# Substitutions in a minibinder against a Plasmodiophora Rieske protein

The starting design was a 92-residue minibinder, modelled with two helices lying against a Rieske domain-containing protein from Plasmodiophora brassicae. All structures and binding outcomes here came from computation, and none from experiment.

Target sequence: MSESADGYVDACALSDLPVRKGKKVEVNHRTVALFRVSDSEVYCIDEHCYHESGLLHVSDIEDMPGHSCIKCPIHGYIIDIKTGEGLYKKLNGSLASKGKCQRTHPVSVRGNRVFVKIESSRTPGTAPLLSDRFHEPNHPKYTTPMR

Starting design: QSSSEIRRIRRYLSDKIRRFRRLYRRHRRFLRQLQQRIRQQEQQNQQQGNQQQQQQLQQMQQQYQYLQEYFQDIFKEDLQEVQDLMAEFLSL

This is the structural model for those sequences.
Amino acid sequence: MSESADGYVDACALSDLPVRKGKKVEVNHRTVALFRVSDSEVYCIDEHCYHESGLLHVSDIEDMPGHSCIKCPIHGYIIDIKTGEGLYKKLNGSLASKGKCQRTHPVSVRGNRVFVKIESSRTPGTAPLLSDRFHEPNHPKYTTPMR
Amino acid sequence: QSSSEIRRIRRYLSDKIRRFRRLYRRHRRFLRQLQQRIRQQEQQNQQQGNQQQQQQLQQMQQQYQYLQEYFQDIFKEDLQEVQDLMAEFLSL
Repeated sequence: MSESADGYVDACALSDLPVRKGKKVEVNHRTVALFRVSDSEVYCIDEHCYHESGLLHVSDIEDMPGHSCIKCPIHGYIIDIKTGEGLYKKLNGSLASKGKCQRTHPVSVRGNRVFVKIESSRTPGTAPLLSDRFHEPNHPKYTTPMR
Repeated sequence: QSSSEIRRIRRYLSDKIRRFRRLYRRHRRFLRQLQQRIRQQEQQNQQQGNQQQQQQLQQMQQQYQYLQEYFQDIFKEDLQEVQDLMAEFLSL
């Protein structure tokens, strides 16, 4: 049920999302993970990891220079929760980016409520992303075939 | 660096390559198993198929194509990471 004219939908109470924790919610028939980095700073990404669909909301938030990261529990894939980038550690210890792999969704914290604007491969101005395959069963499989 | 640090880095890279190969083989095995189930369903439909069973077969075929394309996309990403790490190691 959408309550906002700007496309934002009420996802949960802010008090239900502890600081430094993730929470799985369903918004507009899409399963997403909310991560609360600090008191009023919340980010939203697709719940299932782009690689092999691991559940991301259970992962701990780790801050690295320039990134707020989580690791998928299945194979340890590193995801920046702010940008949706897939990251990996170089041999020198710094992080390198594979580009955006996990779809992010705009978040608006309004009092004790967390609002999310769901985006998809069909949203104007966005490109298909690898995580869409686990969250859009009818799309984008017809526009970006794996082969 | 020290011999022990180079051995640690080499092990890290070797573990990445081994994991990459294991995942690739697992994906290929899964696709083969799904293809075998599709072939079994095709044989059953030839003998006693109805509309519901034909729709089920179409869904399995679409699932196979979808998974094949998805595994190829993931393989491309994993391969790029491994190639970049190998290039970095060779530059040490």

Helix 2 made most of the contacts. Its Tyr70, Asp73 and Ile74 sat among target Tyr50, His51, Leu130, Arg133 and Phe134, while Glu81, Asp84, Leu85 and Glu88 ran along target Tyr88, Lys90, Leu91 and Lys98. Helix 1 met target Leu91 at one end of the site and Glu52 and His75 toward the other. Each variant was built on and compared with the current lead, initially this design.

## I74V

I74V, in helix 2, was predicted to weaken binding. Ile74 had rested against target Tyr50 and His51, whereas valine, one carbon smaller, reached only His51. Binder His27 also lost its hydrogen bond to target Glu52. The larger side chain probably filled the space beside these rings better.

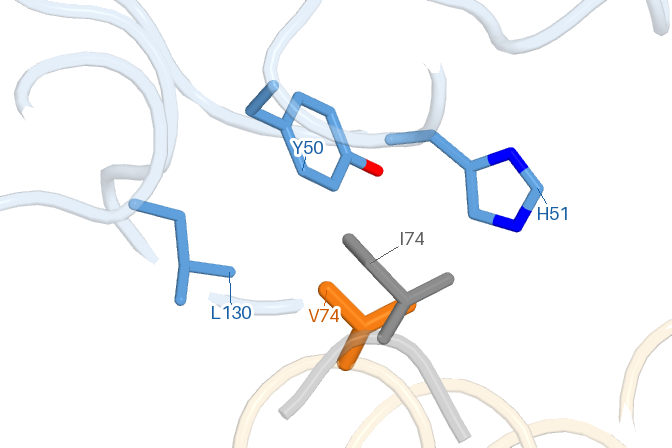
I74V near target Tyr50, His51 and Leu130, with the old side chain gray, the new one orange and target residues blue. These views use one predicted model apiece and draw its polar contacts as dashes; the text counts only contacts that most of the models share.

## Y70H and I74V

Pairing Y70H with I74V was predicted to impair binding severely, and the variant could not be placed reliably. Tyr70 had hydrogen-bonded to the backbone of target His51 and contacted His51, Arg133 and Phe134. The pair fared worse than I74V alone, so shrinking both helix 2 neighbours may have left too little bulk there.

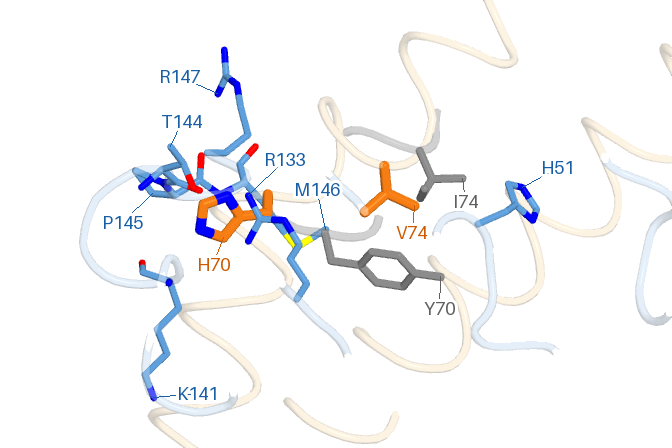
Y70H and I74V laid onto the earlier pose, with target His51, Arg133, Lys141 and Thr144 to Arg147.

## L23M, E77R and E88K

The combination of L23M, E77R and E88K underperformed badly in silico, with no dependable binding geometry. Leu23 had lain against target His75, Glu77 had grazed target Lys98 and Leu130, and Glu88 had bonded to the target backbone at Leu91 and Asn92. The charge reversals may have brought repulsion from target Lys98 and Lys90, though neither was tested alone.

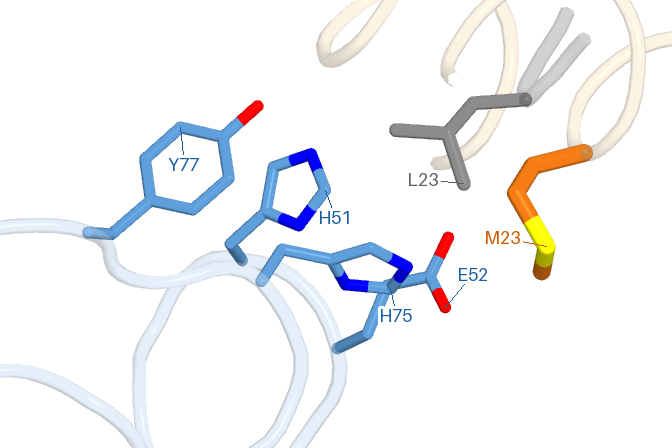
L23M laid onto the earlier pose, near target His51, Glu52, His75 and Tyr77.

## Q65R

Q65R left predicted binding essentially unchanged. Neither glutamine nor arginine at this helix 2 position made a lasting contact with the target, so the added charge apparently had no partner. The substitution was not kept.

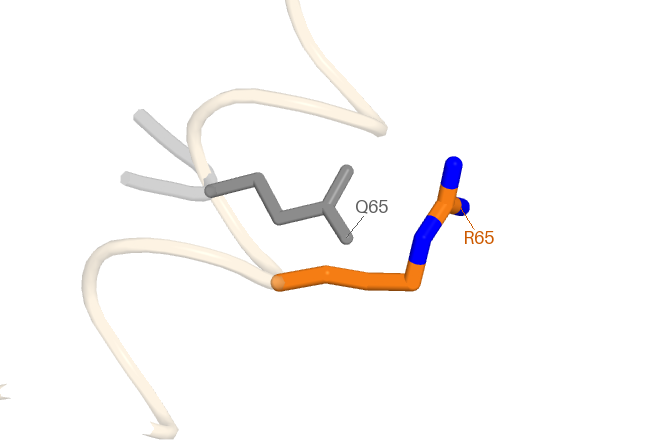
Q65R, with no target residue close enough to be drawn.

## D73M

D73M was predicted to destabilize the complex. Methionine preserved the contact with target Leu130 but could not replace the aspartate's salt bridge to target Arg133, and binder Asp78 lost its hydrogen bond to target His51. Gains elsewhere, including a salt bridge from binder Asp84 to target Lys90, apparently did not make up for these losses.

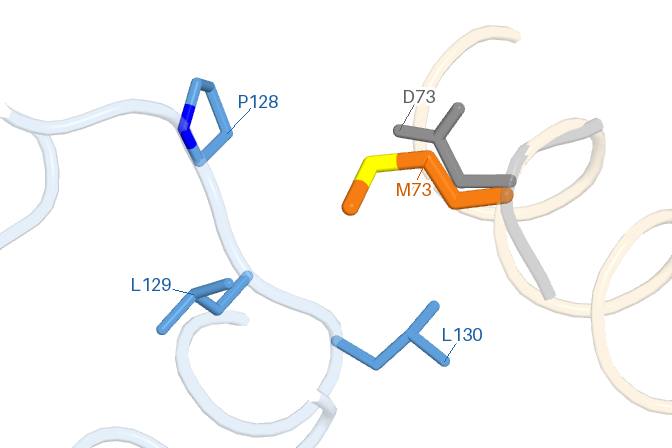
D73M near target Pro128, Leu129 and Leu130, with the old binder laid onto the new pose.

## I9K, Y12H and Y66K

Together, I9K, Y12H and Y66K were predicted to strengthen binding, and this variant became the current lead. In helix 1, Lys9 still lay against target Leu91, while His12 retained the tyrosine's contacts, including a hydrogen bond to the backbone of target Lys89, and also nestled against that residue.

In helix 2, Tyr66 had contacted target Arg133 and Lys141. Lys66 instead bonded to the backbone of target His139 and stretched along Lys141, Tyr142 and Thr143, and binder Asp73 gained a salt bridge to target Lys141. A flexible lysine may suit this loop, but the credit could not be divided among the substitutions.

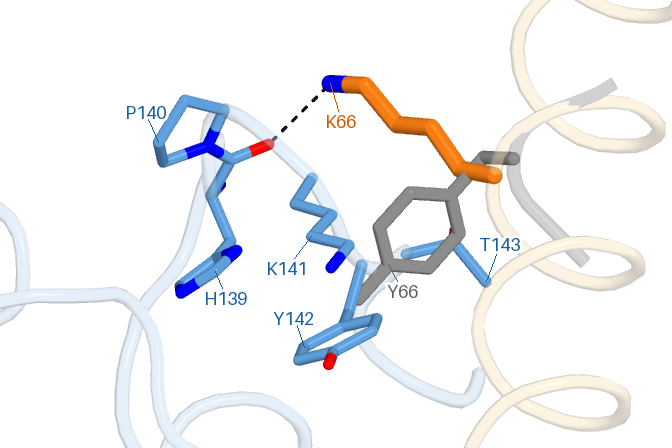
Y66K beside target His139 to Thr143, with the old binder laid onto the new pose.

## L13Y and R26I

Predicted binding was greatly impaired by L13Y with R26I, both in helix 1. Tyr13, like the leucine, only brushed target Leu91. Arg26 had formed a salt bridge with target Glu52, whereas the short, uncharged isoleucine made no steady contact. Binder Asp84 and Leu85 also lost contacts with target Lys90 and Tyr88, respectively. The missing Glu52 bridge was a plausible cause, though it was not isolated.

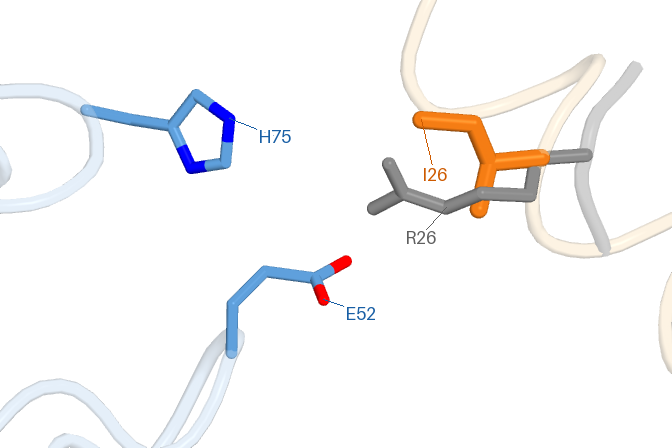
R26I near target Glu52 and His75.

## E81L and E88F

E81L and E88F were jointly predicted to weaken binding sharply, leaving the binder's placement uncertain. Glu81 had lain against target Tyr88 and paired with Lys98, and Glu88 had bonded to the target backbone at Leu91 and Asn92. Hydrocarbon side chains can supply neither the salt bridge nor those hydrogen bonds, which may explain the loss.

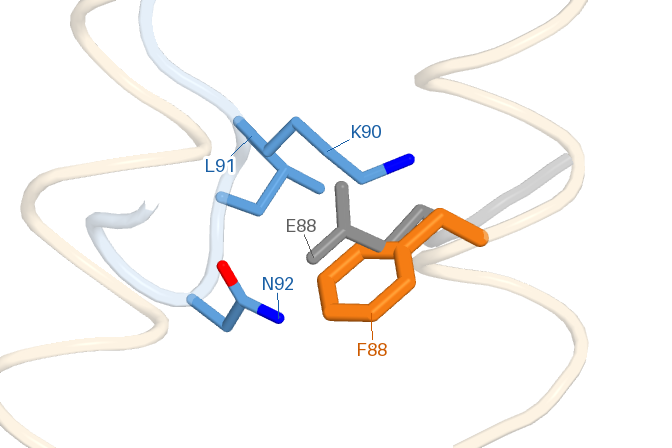
E88F laid onto the earlier pose, near target Lys90, Leu91 and Asn92.

## L67H, E81V and E88Q

The variant carrying L67H, E81V and E88Q underperformed in silico. His67 traded the leucine's contact with target Thr143 for a hydrogen bond to Arg133. Val81 still touched target Tyr88 and Lys98 but had no salt bridge, and Gln88 kept the backbone bond to target Leu91 while losing that to Asn92. Binder Asp84 also lost its bridge to target Lys90. Neutralizing acids beside these lysines probably outweighed the new bond.

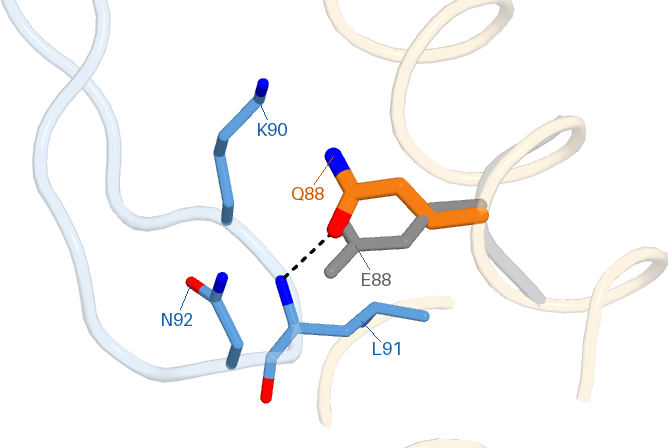
E88Q beside target Lys90, Leu91 and Asn92.

## H12Y, E81W and D84W

H12Y, E81W and D84W were predicted to destabilize the complex heavily, and no trustworthy pose emerged. Tyrosine at position 12 had already fitted in the starting design, so the tryptophans were likelier causes. They removed the acids paired with target Lys98 and Lys90, and may have crowded target Tyr88, to which Asp84 had hydrogen-bonded.

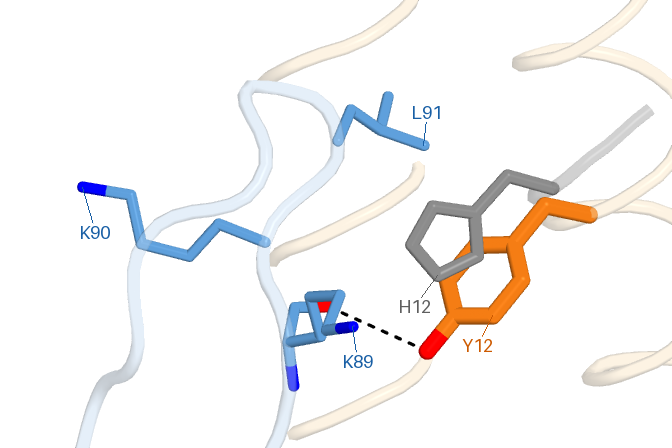
H12Y near target Lys89, Lys90 and Leu91.

## L67A

With L67A, the variant performed about as well as the current lead in silico and was not adopted. Leu67 had rested on target Thr143, which alanine scarcely reached. Binder Phe30 gained contact with target Met146, and Lys66 with target Pro140. Either the leucine contributed little or these contacts compensated.

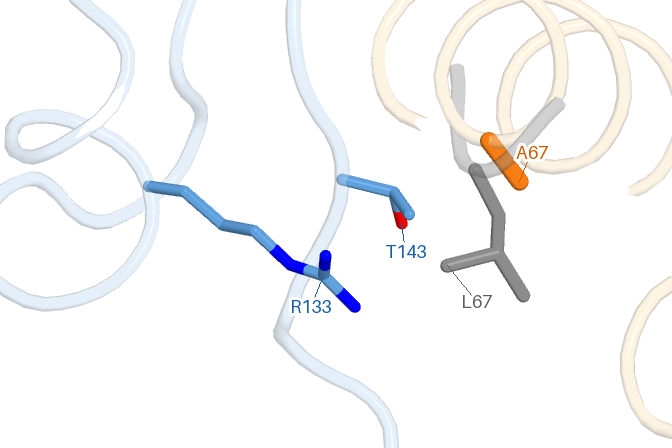
L67A near target Arg133 and Thr143.

## Q1N, K66L and Y70H

Combining Q1N, K66L and Y70H was predicted to impair binding greatly, with no reliable arrangement on the target. Terminal Gln1 had made no steady contact. Leucine could not reproduce the bond from Lys66 to the backbone of target His139. Tyr70 had bonded to the target backbone at Tyr50 and His51 and touched Leu130, Arg133, Phe134 and Tyr142. Altering both helix 2 residues may have been too disruptive, but their separate effects were unresolved.

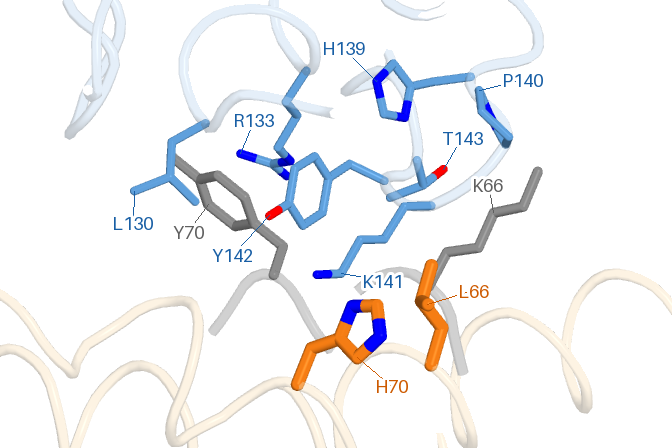
Y70H and K66L laid onto the earlier pose, near target Leu130, Arg133 and His139 to Thr143.

## K9R, H12Q and E69L

The set K9R, H12Q and E69L underperformed by a wide margin in silico, and its position on the target was doubtful. Lys9 and His12 had both contacted target Leu91, and His12 had bonded to the Lys89 backbone. Losing the ring at position 12 could have mattered, as could losing the salt bridge from Glu69 to target Lys141.

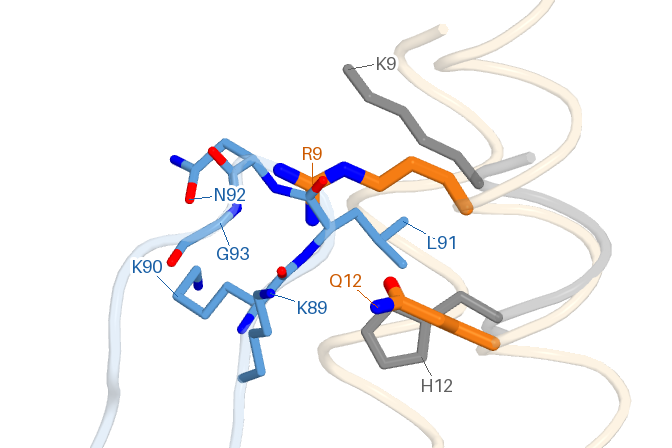
H12Q and K9R laid onto the earlier pose, beside target Lys89 to Gly93.

## E88D

On its own, E88D was predicted to weaken binding drastically. Aspartate kept the charge and the backbone bond to target Leu91, and even formed a salt bridge with Lys90. However, it lost the bond to the Asn92 backbone, and binder His12 lost its hold on target Lys89. Glutamate's extra methylene appeared to provide a reach that charge could not replace.

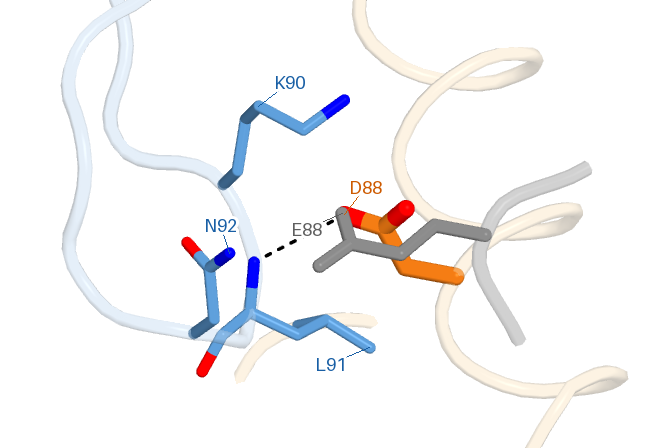
E88D beside target Lys90, Leu91 and Asn92.

## I74T, E81R and D84N

I74T, E81R and D84N together were predicted to destabilize the complex severely, and the binder found no convincing placement. Threonine offered less hydrophobic bulk where Ile74 had met target Tyr50, His51 and Leu130. Arg81 would bring a like charge toward target Lys98, and Asn84 could not form a salt bridge with target Lys90. Any of these could have contributed.

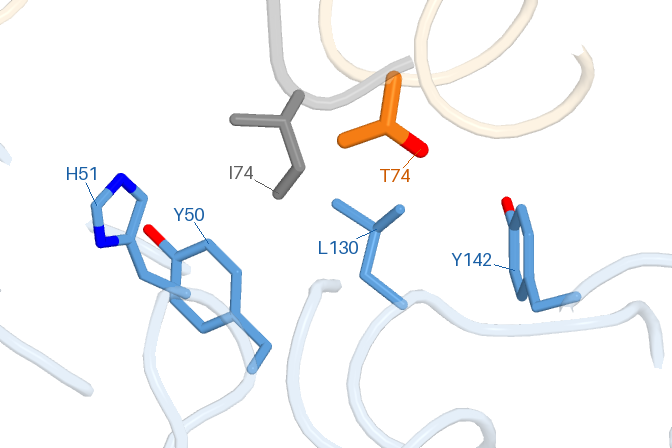
I74T laid onto the earlier pose, near target Tyr50, His51, Leu130 and Tyr142.

## E69D, Y70K and E88Q

Binding was predicted to be much weaker with E69D, Y70K and E88Q, whose pose remained unresolved. The first shortened the acid paired with target Lys141. The second replaced a ring with a positive charge near target Arg133, potentially a poor match. The third neutralized the glutamate beside target Lys90.

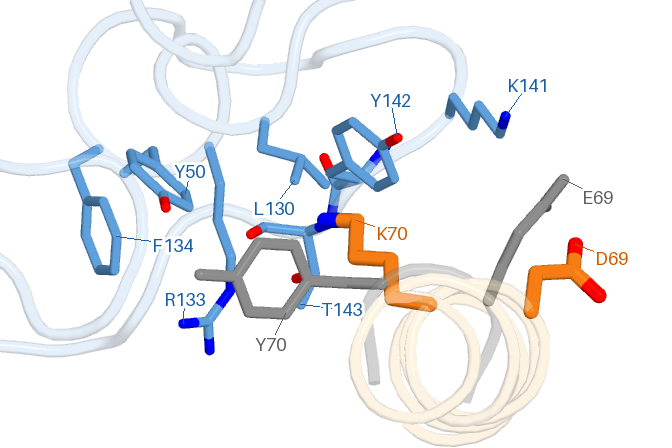
Y70K and E69D laid onto the earlier pose, near target Tyr50, Leu130, Arg133, Phe134 and Lys141 to Thr143.

## E77L

E77L, in helix 2, was predicted to improve binding and became the current lead. Glu77 had touched target Lys98 without forming a salt bridge, and leucine kept that contact, perhaps suiting the lysine's hydrocarbon stem better. Binder Arg19 lost its contact with target Tyr77 and its unfavorable proximity to Lys98. That proximity had also disappeared in poorer variants, so it could not explain the gain alone.

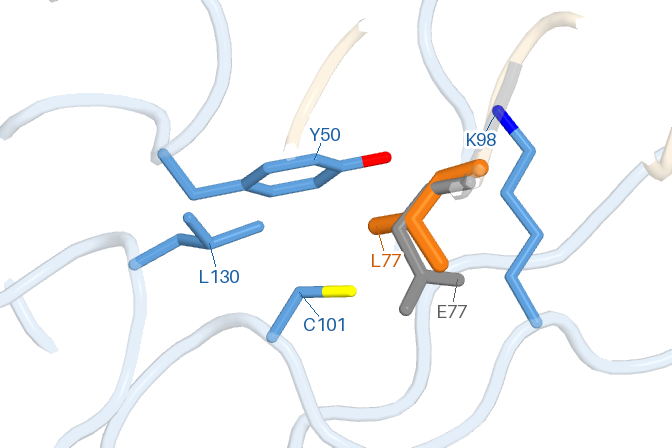
E77L near target Tyr50, Lys98, Cys101 and Leu130.

## F30I and Y70H

F30I with Y70H outperformed the current lead in silico, and both were kept. In helix 1, Ile30 grazed target Glu52, where phenylalanine had made no steady contact. His70 retained the backbone bonds to target Tyr50 and His51 and the contacts with Leu130, Arg133 and Phe134, losing Tyr142 but adding a hydrogen bond to Arg133. Binder Leu23 and Arg26 settled against target His75, while Lys66 withdrew from target Tyr142 and Thr143.

Y70H had earlier appeared in two much poorer variants, alongside I74V or K66L. Histidine may therefore depend on its neighbours, although F30I or the inherited Leu77 could also have made the difference.

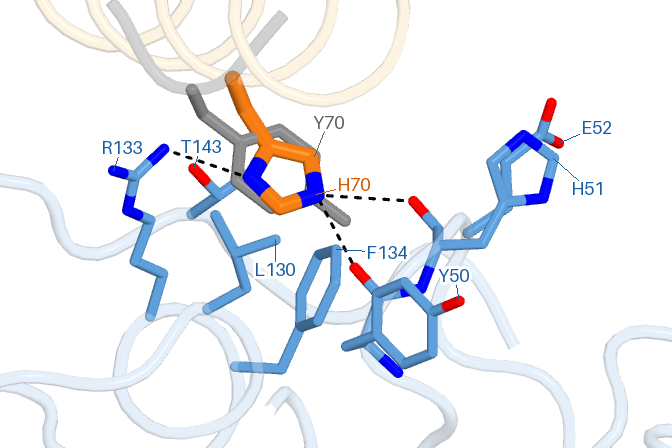
Y70H among target Tyr50, His51, Glu52, Leu130, Arg133, Phe134 and Thr143.

## The final design

The best design overall carried I9K, Y12H, F30I, Y66K, Y70H and E77L. It was predicted to bind far better than the starting design, with a confidently modelled interface.

Final design: QSSSEIRRKRRHLSDKIRRFRRLYRRHRRILRQLQQRIRQQEQQNQQQGNQQQQQQLQQMQQQYQKLQEHFQDIFKLDLQEVQDLMAEFLSL

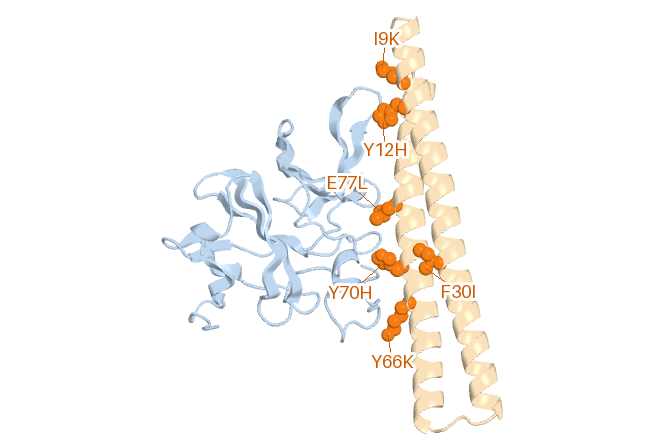
The final complex, with the target pale blue, the binder pale orange and side chains that differ from the start as orange spheres.

## What this target wants from a binder

The predictions favored acids along helix 2 facing the target's basic residues: binder Glu69 with Lys141, Asp73 with Arg133, Glu81 with Lys98, and Asp84 and Glu88 with Lys90. Single substitutions supported Asp73 and Glu88, with position 88 apparently needing glutamate's length to reach the Asn92 backbone. Evidence for the other acids came only from combinations.

Around target Tyr50 and His51, the models favored isoleucine at binder position 74 and a hydrogen-bonding ring at 70, either tyrosine or, in the final context, histidine. Leucine was preferred to glutamate at 77. Lys9, His12 and Lys66 were favored as a group, and Arg26 supplied a partner for target Glu52. Positions 65 and 67 tolerated the single substitutions tried.

The predictions argued against trimming Ile74 or Glu88, giving up the Glu52 salt bridge, and replacing the salt-bridging acids with neutral, bulky or positive side chains.